Client: One glutamate stands out at this site, sitting on a target helix and hydrogen-bonded to a loop of the binder. The target is a GntR-family transcriptional regulator from Alphaproteobacteria, and the binder is an 82-residue minibinder.

Target sequence: MNTQRRTAGKESKQSSRARNVAEDLTRAIHEHRLGPGMKLSEDEVGEIFGVSRTIVRTALQALAHDQLVTIEPHRGAFVAHPSIREAREVFEARALLEPRTANSAAVRATGADVAILQDHIDAEHAALAEGRTGQALRLSGQFHIEIARIADQSTIAEFIGQLVSRSSLVIALYWKRRTALCESHAHDALVKAIADHDPERAEELMKGHLLDLLSSLDLQEGPRAPKSLKEALKGQ

Starting binder: EEITVFFYQGAFSKFLRLTKGEYEVLLLQIGKEVYAWVLHNEKTIYIKTIKLEKAAKNEEELKEVALEVLEKGKKLEKAANQ

Modelled complex:
């Protein structure tokens, strides 16, 4: 009954292909190569990945389960478009949870854990130095997920993974500073606190880091809320 | 200098961003705790969780906390640069 710990079968290959499509689309969303509201045509995705419509549908359903895609009856699949309210709620939840996981990670981290965190930071710095801002953003998100894993509370880590993943779309929609999402110094300080086994410092640094991210978003609803182009041009 | 404030209230938190000149003050209040961060030209000069005797009730009270935090940050920055 439990054959899941074994690799490889033809059914595993089809499930693996759907997972690979979902992972590639997720990476594209996290790197801002696919933007909020973009339509994901089953035919185009199938042609790009060289897979059947059935595999594409399975992948899109997985992304919808992760709230990265919205499937609209009779209209198709779209990259999700979180509201300002959803954006505020995502970051409120992160601010409640992630300082606690940073604290716990500083208590629990092994040398191997610190090496993994340092590898993420090094990759983020390299991406920024080469102007690969989308990759730097994805790596920044993975850094938060890795801290949550080290904290070893798997239920909270799953919530943080989902919140961080959804934050990619929030940043794509509401980021107001265009020059850079530069988190590298904050992440350097966090890893040092974790490596030094300083849980109070790690907690405080995570609070500040999340607050800086929140401040970089334009989450104020105003009279200039976007309309469709057609509605804007046709008047009131 | 002109002060610009952005404020919103979540389900269990209050957020305030205060900008004054080259300084930014960021506050997130959860219960009686306020996560406080002060930046000068994008450099951190103050970061601390502040425990209030009584939670700020609204934007005006939280703005007063932000102004106090700003002054603490400026003093720390001045001391460090002396």
């Amino acid at each position: 009954m439990n054959t899941q710990r074994r690799t490889a079968g033809k059914e595993s290959k089809q499930s693996s292909r759907a997972r690979n499509v979902a992972e590639d689309l997720t990476r594209a969303i996290h790197e801002h190569r696919l933007g909020p509201g973009m339509k994901l045509s089953e035919d185009e995705v199938g042609e790009i990945f060289g897979v059947s419509r059935t595999i594409v549908r399975t992948a899109l359903q997985a992304l919808a389960h992760d709230q990265l895609v919205t499937i609209e009856p009779h209209r198709g699949a779209f990259v999700a478009h979180p509201s300002i309210r959803e954006a505020r709620e995502v970051f409120e939840a992160r601010a409640l949870l992630e300082p606690r996981t940073a604290n716990s990670a500083a208590v629990r981290a092994t040398g191997a854990d610190v090496a993994i965190l340092q590898d993420h930071i090094d990759a983020e710095h390299a991406a920024l130095a080469e102007g690969r801002t989308g990759q730097a953003l994805r790596l920044s998100g993975q850094f938060h997920i890795e801290i949550a894993r080290i904290a070893d509370q798997s239920t909270i880590a799953e919530f943080i993974g989902q919140l961080v993943s959804r934050s990619s779309l929030v940043i794509a929609l509401y980021w107001k500073r265009r020059t850079a999402l530069c988190e590298s110094h904050a992440h350097d300080a966090l890893v040092k606190a974790i490596a030094d086994h300083d849980p109070e410092r790690a907690e405080e640094l995570m609070k500040g880091h999340l607050l800086d991210l929140l401040s970089s978003l334009d989450l104020q609803e105003g009279p200039r809320a976007p309309k469709s182009l057609k509605e804007a041009l046709k008047g009131q | 200098e002109e002060i610009t404030v952005f404020f919103y209230q979540g389900a269990f938190s209050k957020f305030l961003r205060l900008t004054k000149g080259e300084y930014e003050v960021l506050l997130l209040q959860i219960g009686k705790e306020v996560y406080a961060w002060v930046l000068h030209n994008e450099k951190t000069i103050y970061i601390k969780t502040i425990k209030l005797e009584k939670a700020a009730k609204n934007e005006e009270e939280l703005k007063e906390v932000a102004l106090e935090v700003l002054e603490k940050g400026k003093k720390l920055e001045k001391a460090a640069n002396q």

How do they meet?

Consultant: That glutamate is Glu92. Beside the loop, the binder's strands lie across the target helix bearing Lys207, Leu211 and Ser215. All structures and binding changes here are computed predictions, with no measurement to confirm them. Each variant is compared with the incumbent, the best design so far.

Client: Is the Leu27→Tyr variant worse at binding the target than the starting design?

Consultant: Yes, it is predicted to be far worse. Binder Leu27, on strand 3, only grazes target Leu211, and with tyrosine there is no reliable model of the complex. So marginal a contact cannot explain this, though the larger ring may disturb the binder's own packing.

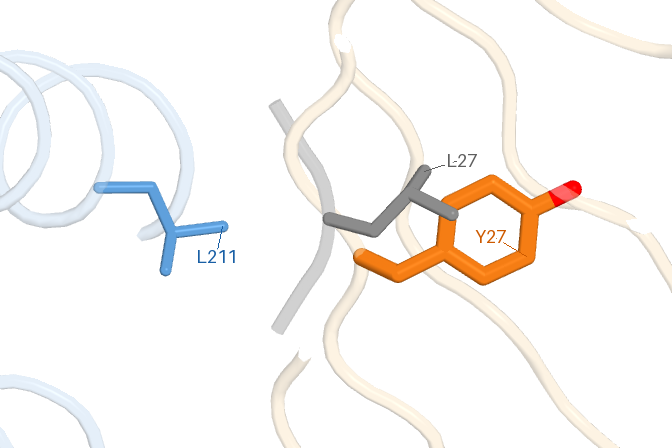
Leu27→Tyr near target Leu211, with the old side chain gray, the new one orange and the target blue. Dashes in these pictures mark polar contacts in a single prediction; the discussion ignores those that don't recur across predictions.

Client: Does Trp37→Gln weaken binding?

Consultant: No, it strengthens predicted binding, and this variant becomes the incumbent. On strand 4, the tryptophan lies against target Gly208, Leu211 and Asp212. Glutamine keeps only the Gly208 contact, while binder Tyr35 settles against target Ala95. A slimmer, flexible side chain may let the sheet sit more comfortably on the helix.

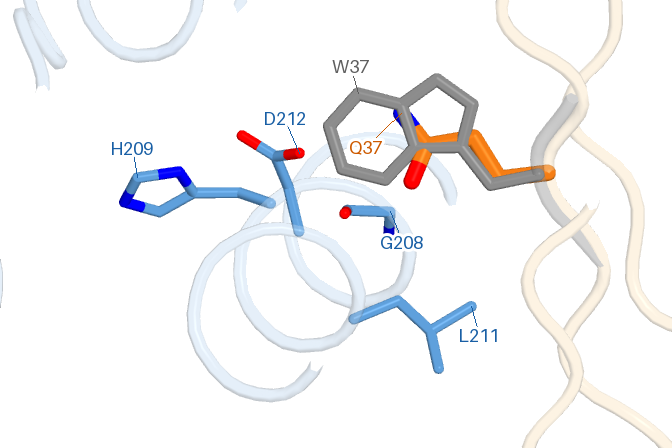
Trp37→Gln with target Gly208, His209, Leu211 and Asp212.

Client: How would you categorise Tyr8→Asp: affinity-enhancing, affinity-reducing or affinity-neutral?

Consultant: Affinity-reducing, by prediction. The tyrosine on strand 1 touches target Arg88, Leu214 and Leu219. Aspartate forms a salt bridge with Arg88 but gives up the leucines, and binder Tyr35 no longer rests against target Ala95. The charge pair apparently cannot repay the lost hydrophobic packing.

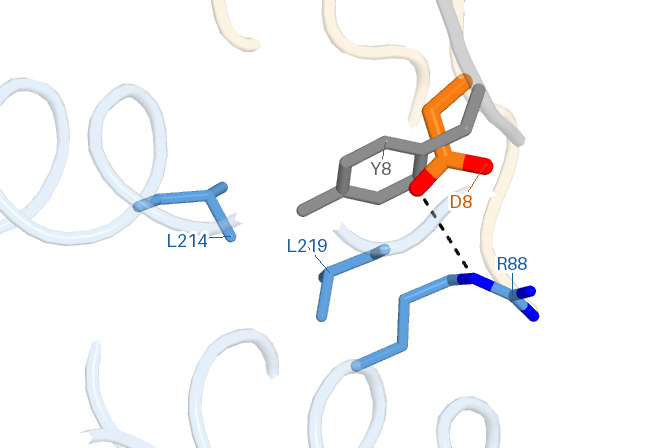
Tyr8→Asp with target Arg88, Leu214 and Leu219.

Client: Is the Phe15→Ile variant a poorer binder than the incumbent?

Consultant: Yes, far poorer in the prediction. Phenylalanine reaches from strand 2 to target Leu211, Leu214 and Ser215, whereas the isoleucine variant cannot be placed on the target with confidence. Isoleucine is hydrophobic too, which suggests that the ring's reach and flat shape matter.

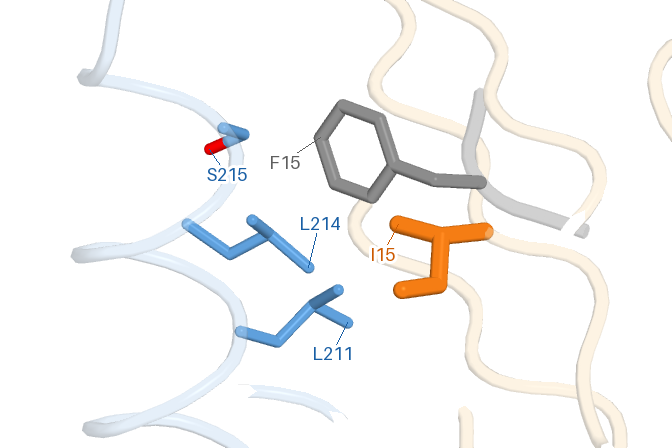
Phe15→Ile with target Leu211, Leu214 and Ser215.

Client: Does Ser13→His weaken binding?

Consultant: Yes, it is predicted to do so severely. This loop serine nestles against target Glu92 and hydrogen-bonds to it. Histidine leaves no dependable bound arrangement. It can also donate a hydrogen bond, but its ring is probably too large for the space a hydroxyl fills.

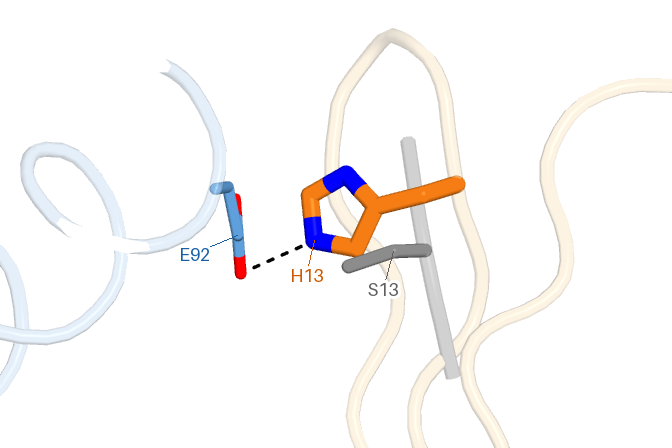
Ser13→His with target Glu92.

Client: Does Phe15→Val count as enhancing, reducing or neutral for affinity?

Consultant: Strongly affinity-reducing, as computed. No trustworthy complex emerges once the ring against target Leu211, Leu214 and Ser215 is gone. Valine, like isoleucine, branches close to the backbone, and presumably neither can cover that patch.

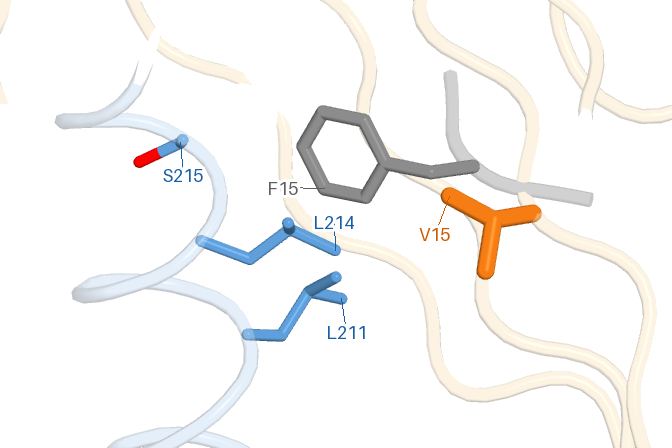
Phe15→Val with target Leu211, Leu214 and Ser215.

Client: Is the Ala36→Trp variant worse at binding than the incumbent?

Consultant: No, it is predicted to be about equivalent, so alanine stays. Either residue on strand 4 merely brushes target Leu211. Nearby, binder Ile30 gains contact with target Ala95 as binder Tyr35 loses it, binder Glu33 forms a salt bridge with target Lys207, and binder Gln37 shifts from target Gly208 to Leu211. These gains and losses seem to cancel.

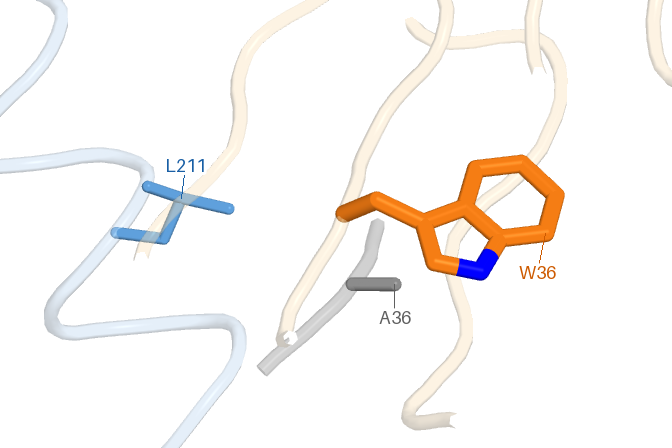
Ala36→Trp with target Leu211.

Client: Does Tyr35→Thr weaken binding?

Consultant: No, it greatly strengthens modelled binding, and Thr35 joins Gln37 in the incumbent. The tyrosine on strand 4 touches target Ala95 and Lys207 and hydrogen-bonds to the Ala95 backbone. Threonine sits against target Lys207 and Leu211. Elsewhere, binder Ile30 meets target Ala95, binder Phe6 meets target Leu219, and binder Arg17 bonds to the backbone of target Leu217, although binder Phe15 and Gln37 lose some packing. Threonine is compact and well suited to strands, so it may let the whole sheet reseat in a way worth more than the lost hydrogen bond.

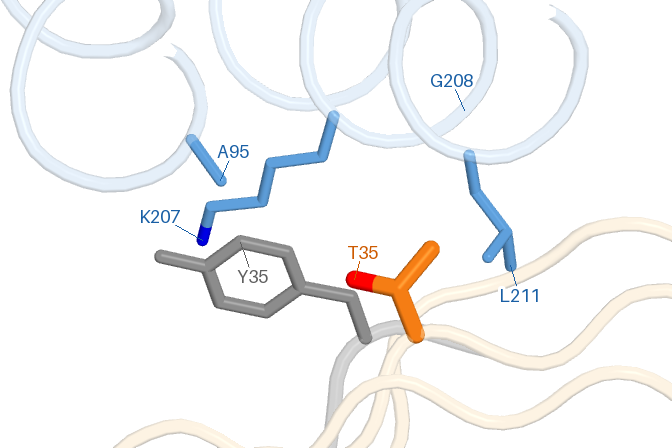
Tyr35→Thr with target Ala95, Lys207, Gly208 and Leu211.

Client: Which affinity category fits Thr44→Ile?

Consultant: Affinity-reducing, according to the prediction. Both side chains on strand 5 hardly reach target Asp212, and binder Thr49 loses its packing against target Lys207. The effect may be indirect, since the local contacts do not explain it.

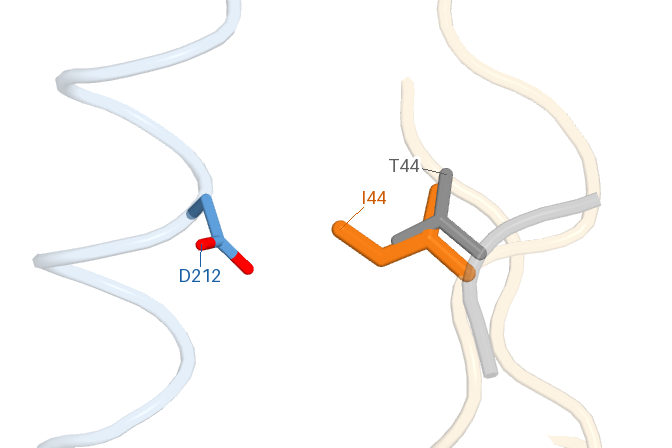
Thr44→Ile with target Asp212.

Client: Does the Ala11→Ile variant bind less well than the incumbent?

Consultant: No, its expected binding is much the same, and alanine is kept. Both residues hydrogen-bond to target Glu92 through the loop's backbone, which probably explains the tolerance. Binder Ile30 loses contact with target Leu96 at no evident cost.

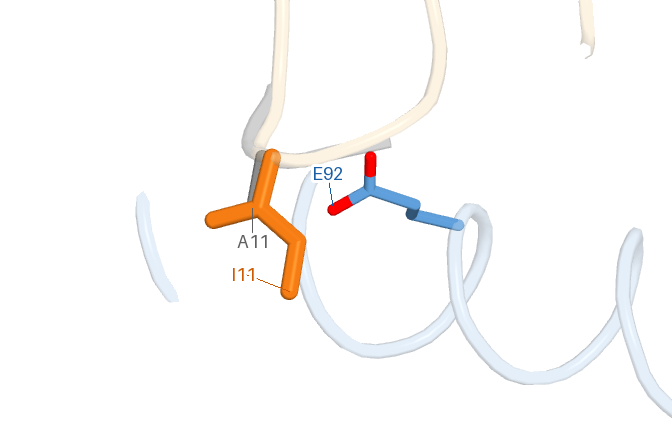
Ala11→Ile with target Glu92.

Client: Does Arg17→His weaken binding?

Consultant: Yes, predicted binding falls sharply. Arginine extends from strand 2 to hydrogen-bond with the backbone of target Ser215 and Leu217, while histidine only skims target Lys176 and Ser215. Binder Ile30 also loses target Ala95, and binder Gln37 loses target Leu211 and its bond to Asp212, though binder Phe15 regains Leu211. Histidine is likely too short to reach the backbone oxygens at the end of the helix.

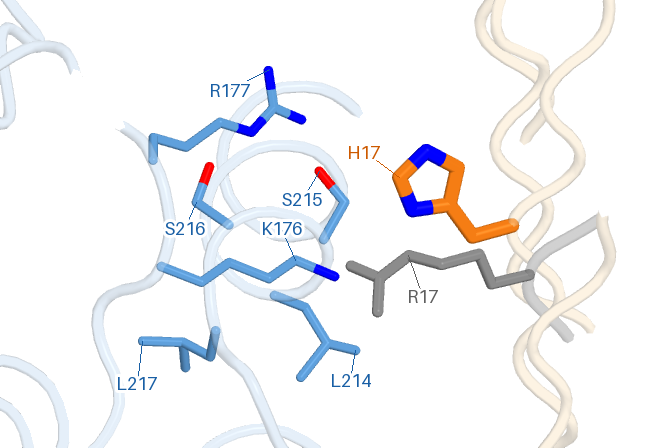
Arg17→His with target Lys176, Ser215, Leu217 and their neighbours.

Client: Is Ile30→Val affinity-enhancing, affinity-reducing or affinity-neutral?

Consultant: Affinity-reducing in the model. Isoleucine on strand 3 rests on target Ala95 and Leu96, but valine retains only a faint touch on Leu96. It is one carbon smaller, and that extra reach appears necessary to fill this hydrophobic spot.

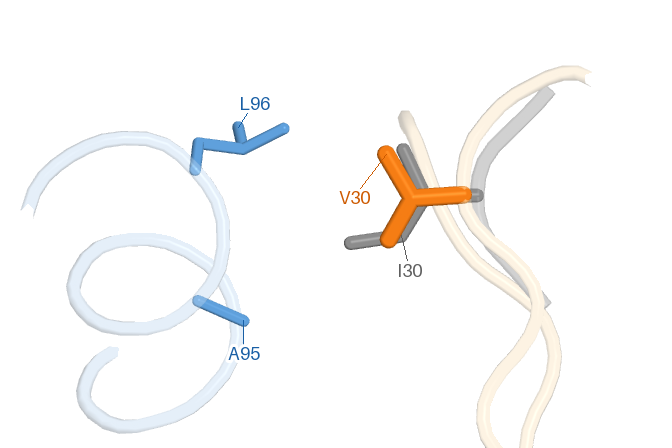
Ile30→Val with target Ala95 and Leu96.

Client: Is the Arg17→Met variant worse at binding than the incumbent?

Consultant: Yes, it is computed to be far worse. Methionine lies against target Ser215 but makes none of arginine's bonds to the target backbone. Binder Phe15 and Leu28 gain packing, while binder Ile30, Thr35 and Gln37 lose some. Taken with histidine, this suggests that the position needs both length and hydrogen-bond donors.

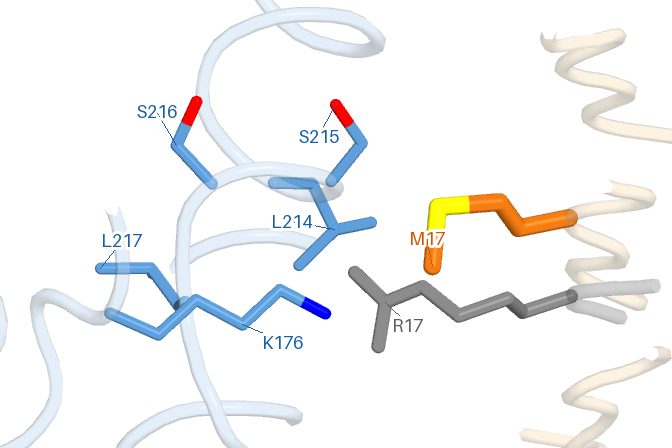
Arg17→Met with target Lys176, Leu214, Ser215, Ser216 and Leu217.

Client: Does Leu26→Asn weaken binding?

Consultant: No, it is predicted to strengthen it, so Asn26 enters the incumbent. Leucine on strand 3 touches target Leu211 and Ser215, and asparagine keeps just Ser215. Binder Leu28 now meets target Leu214 and binder Leu39 meets target Arg177, while binder Gln37 loses packing against target Asp212. The smaller, polar side chain may allow its neighbours to approach the target.

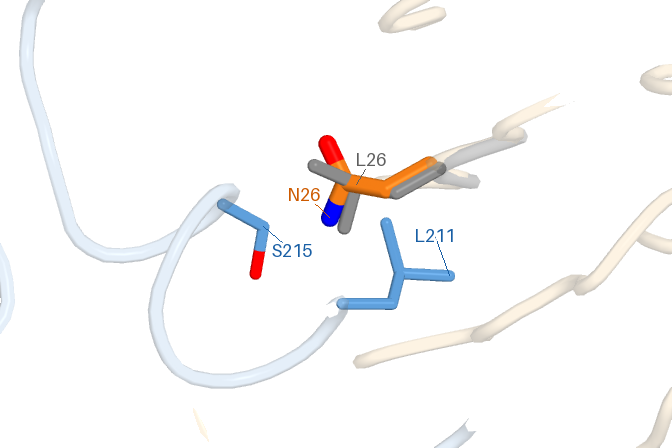
Leu26→Asn with target Leu211 and Ser215.

Client: How would you categorise Glu42→Ser?

Consultant: Affinity-neutral by prediction, so glutamate remains. It leans on target Arg177 from a loop, whereas serine scarcely reaches target Arg177 or Thr179. This peripheral contact seems to contribute little.

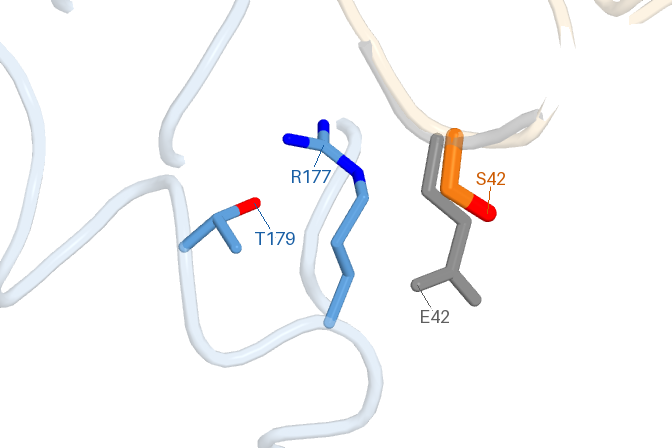
Glu42→Ser with target Arg177 and Thr179.

Client: Is the Glu24→Asp variant a weaker binder than the incumbent?

Consultant: No, it is modelled as roughly equivalent and is not adopted. In the incumbent, this glutamate on strand 3 only grazes target Ser215, and aspartate has no persistent target contact. Binder Gln37 slips off target Leu211, but the charge is conserved and there is apparently little to lose here.

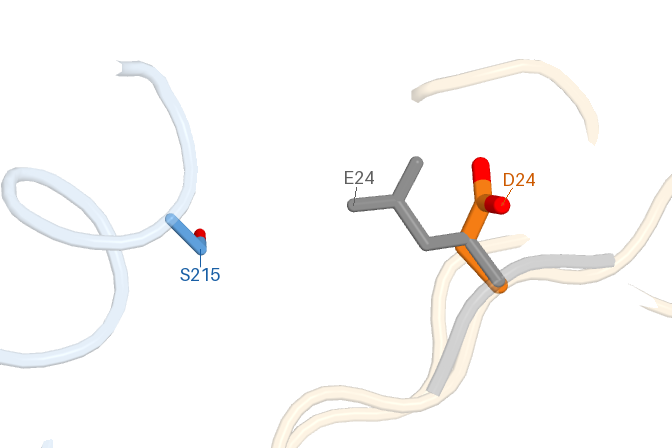
Glu24→Asp with target Ser215.

Client: Does Thr49→Met weaken binding?

Consultant: No, predicted binding looks unaffected, and threonine stays. On strand 5, it hydrogen-bonds to target Glu204 through backbone and side chain, and touches target Lys207. Methionine lies against both without those bonds, and binder Gln37 loses target Leu211. The added packing may offset the lost polar contacts.

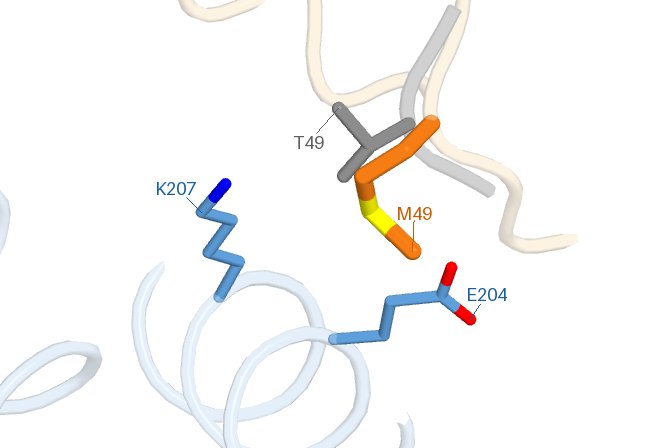
Thr49→Met with target Glu204 and Lys207.

Client: Is Phe12→Asp enhancing, reducing or neutral for affinity?

Consultant: Affinity-neutral as computed, leaving the incumbent unchanged. The loop phenylalanine touches target Glu92 and Leu96, and its backbone bonds to Glu92. Aspartate keeps that bond and the Leu96 contact, although it brings a negative charge close to Glu92. The backbone bond seems to matter more than the side chain.

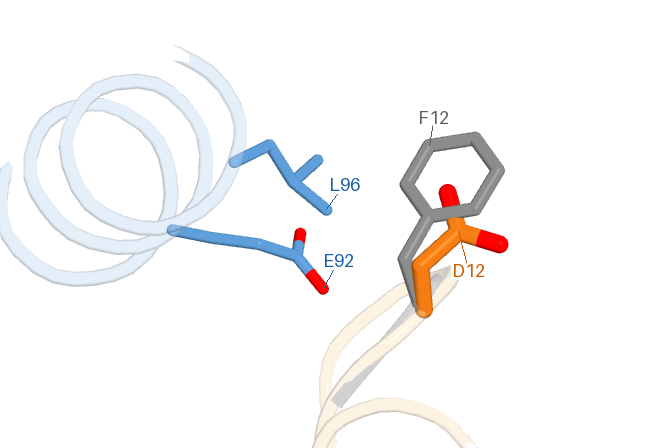
Phe12→Asp with target Glu92 and Leu96.

Client: Which design is best overall?

Consultant: The one carrying Trp37→Gln, Tyr35→Thr and Leu26→Asn. It is predicted to bind far better than the start, and its interface is modelled with confidence.

Final binder: EEITVFFYQGAFSKFLRLTKGEYEVNLLQIGKEVTAQVLHNEKTIYIKTIKLEKAAKNEEELKEVALEVLEKGKKLEKAANQ

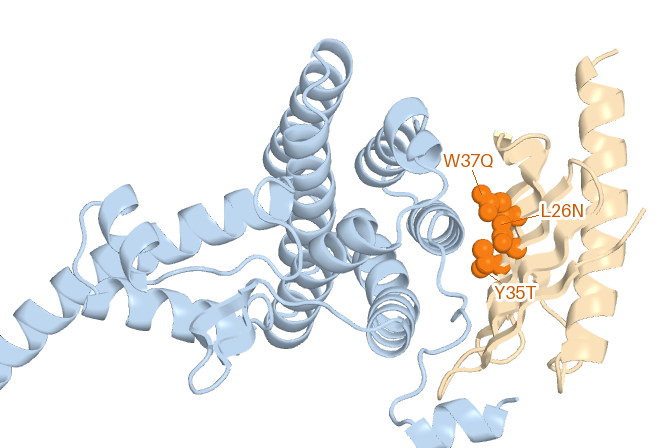
The whole final complex, with the target pale blue, the binder pale orange and the side chains of Asn26, Thr35 and Gln37 as orange spheres.

Client: So what does this target want from a binder?

Consultant: The predictions favor aromatic rings at binder positions 8 and 15, with tyrosine by target Arg88 and phenylalanine on target Leu211 and Leu214. They favor arginine at 17 to reach the backbone of target Ser215 and Leu217, and isoleucine at 30 to cover target Ala95 and Leu96. Target Glu92 is best held by the binder's loop backbone and a small hydroxyl at 13. Where the sheet crosses the helix around target Leu211, less bulky, polar side chains are preferred: asparagine at 26, threonine at 35 and glutamine at 37.

Binder positions 11, 12, 24, 36, 42 and 49 tolerate the substitution tried at each, without gaining from it. The predictions argue against isoleucine or valine at 15, histidine at 13, aspartate at 8, a shorter side chain at 30, and losing reach or hydrogen-bond donors at 17. They also disfavor tyrosine at 27 and isoleucine at 44, so a position with little target contact is not necessarily free to change.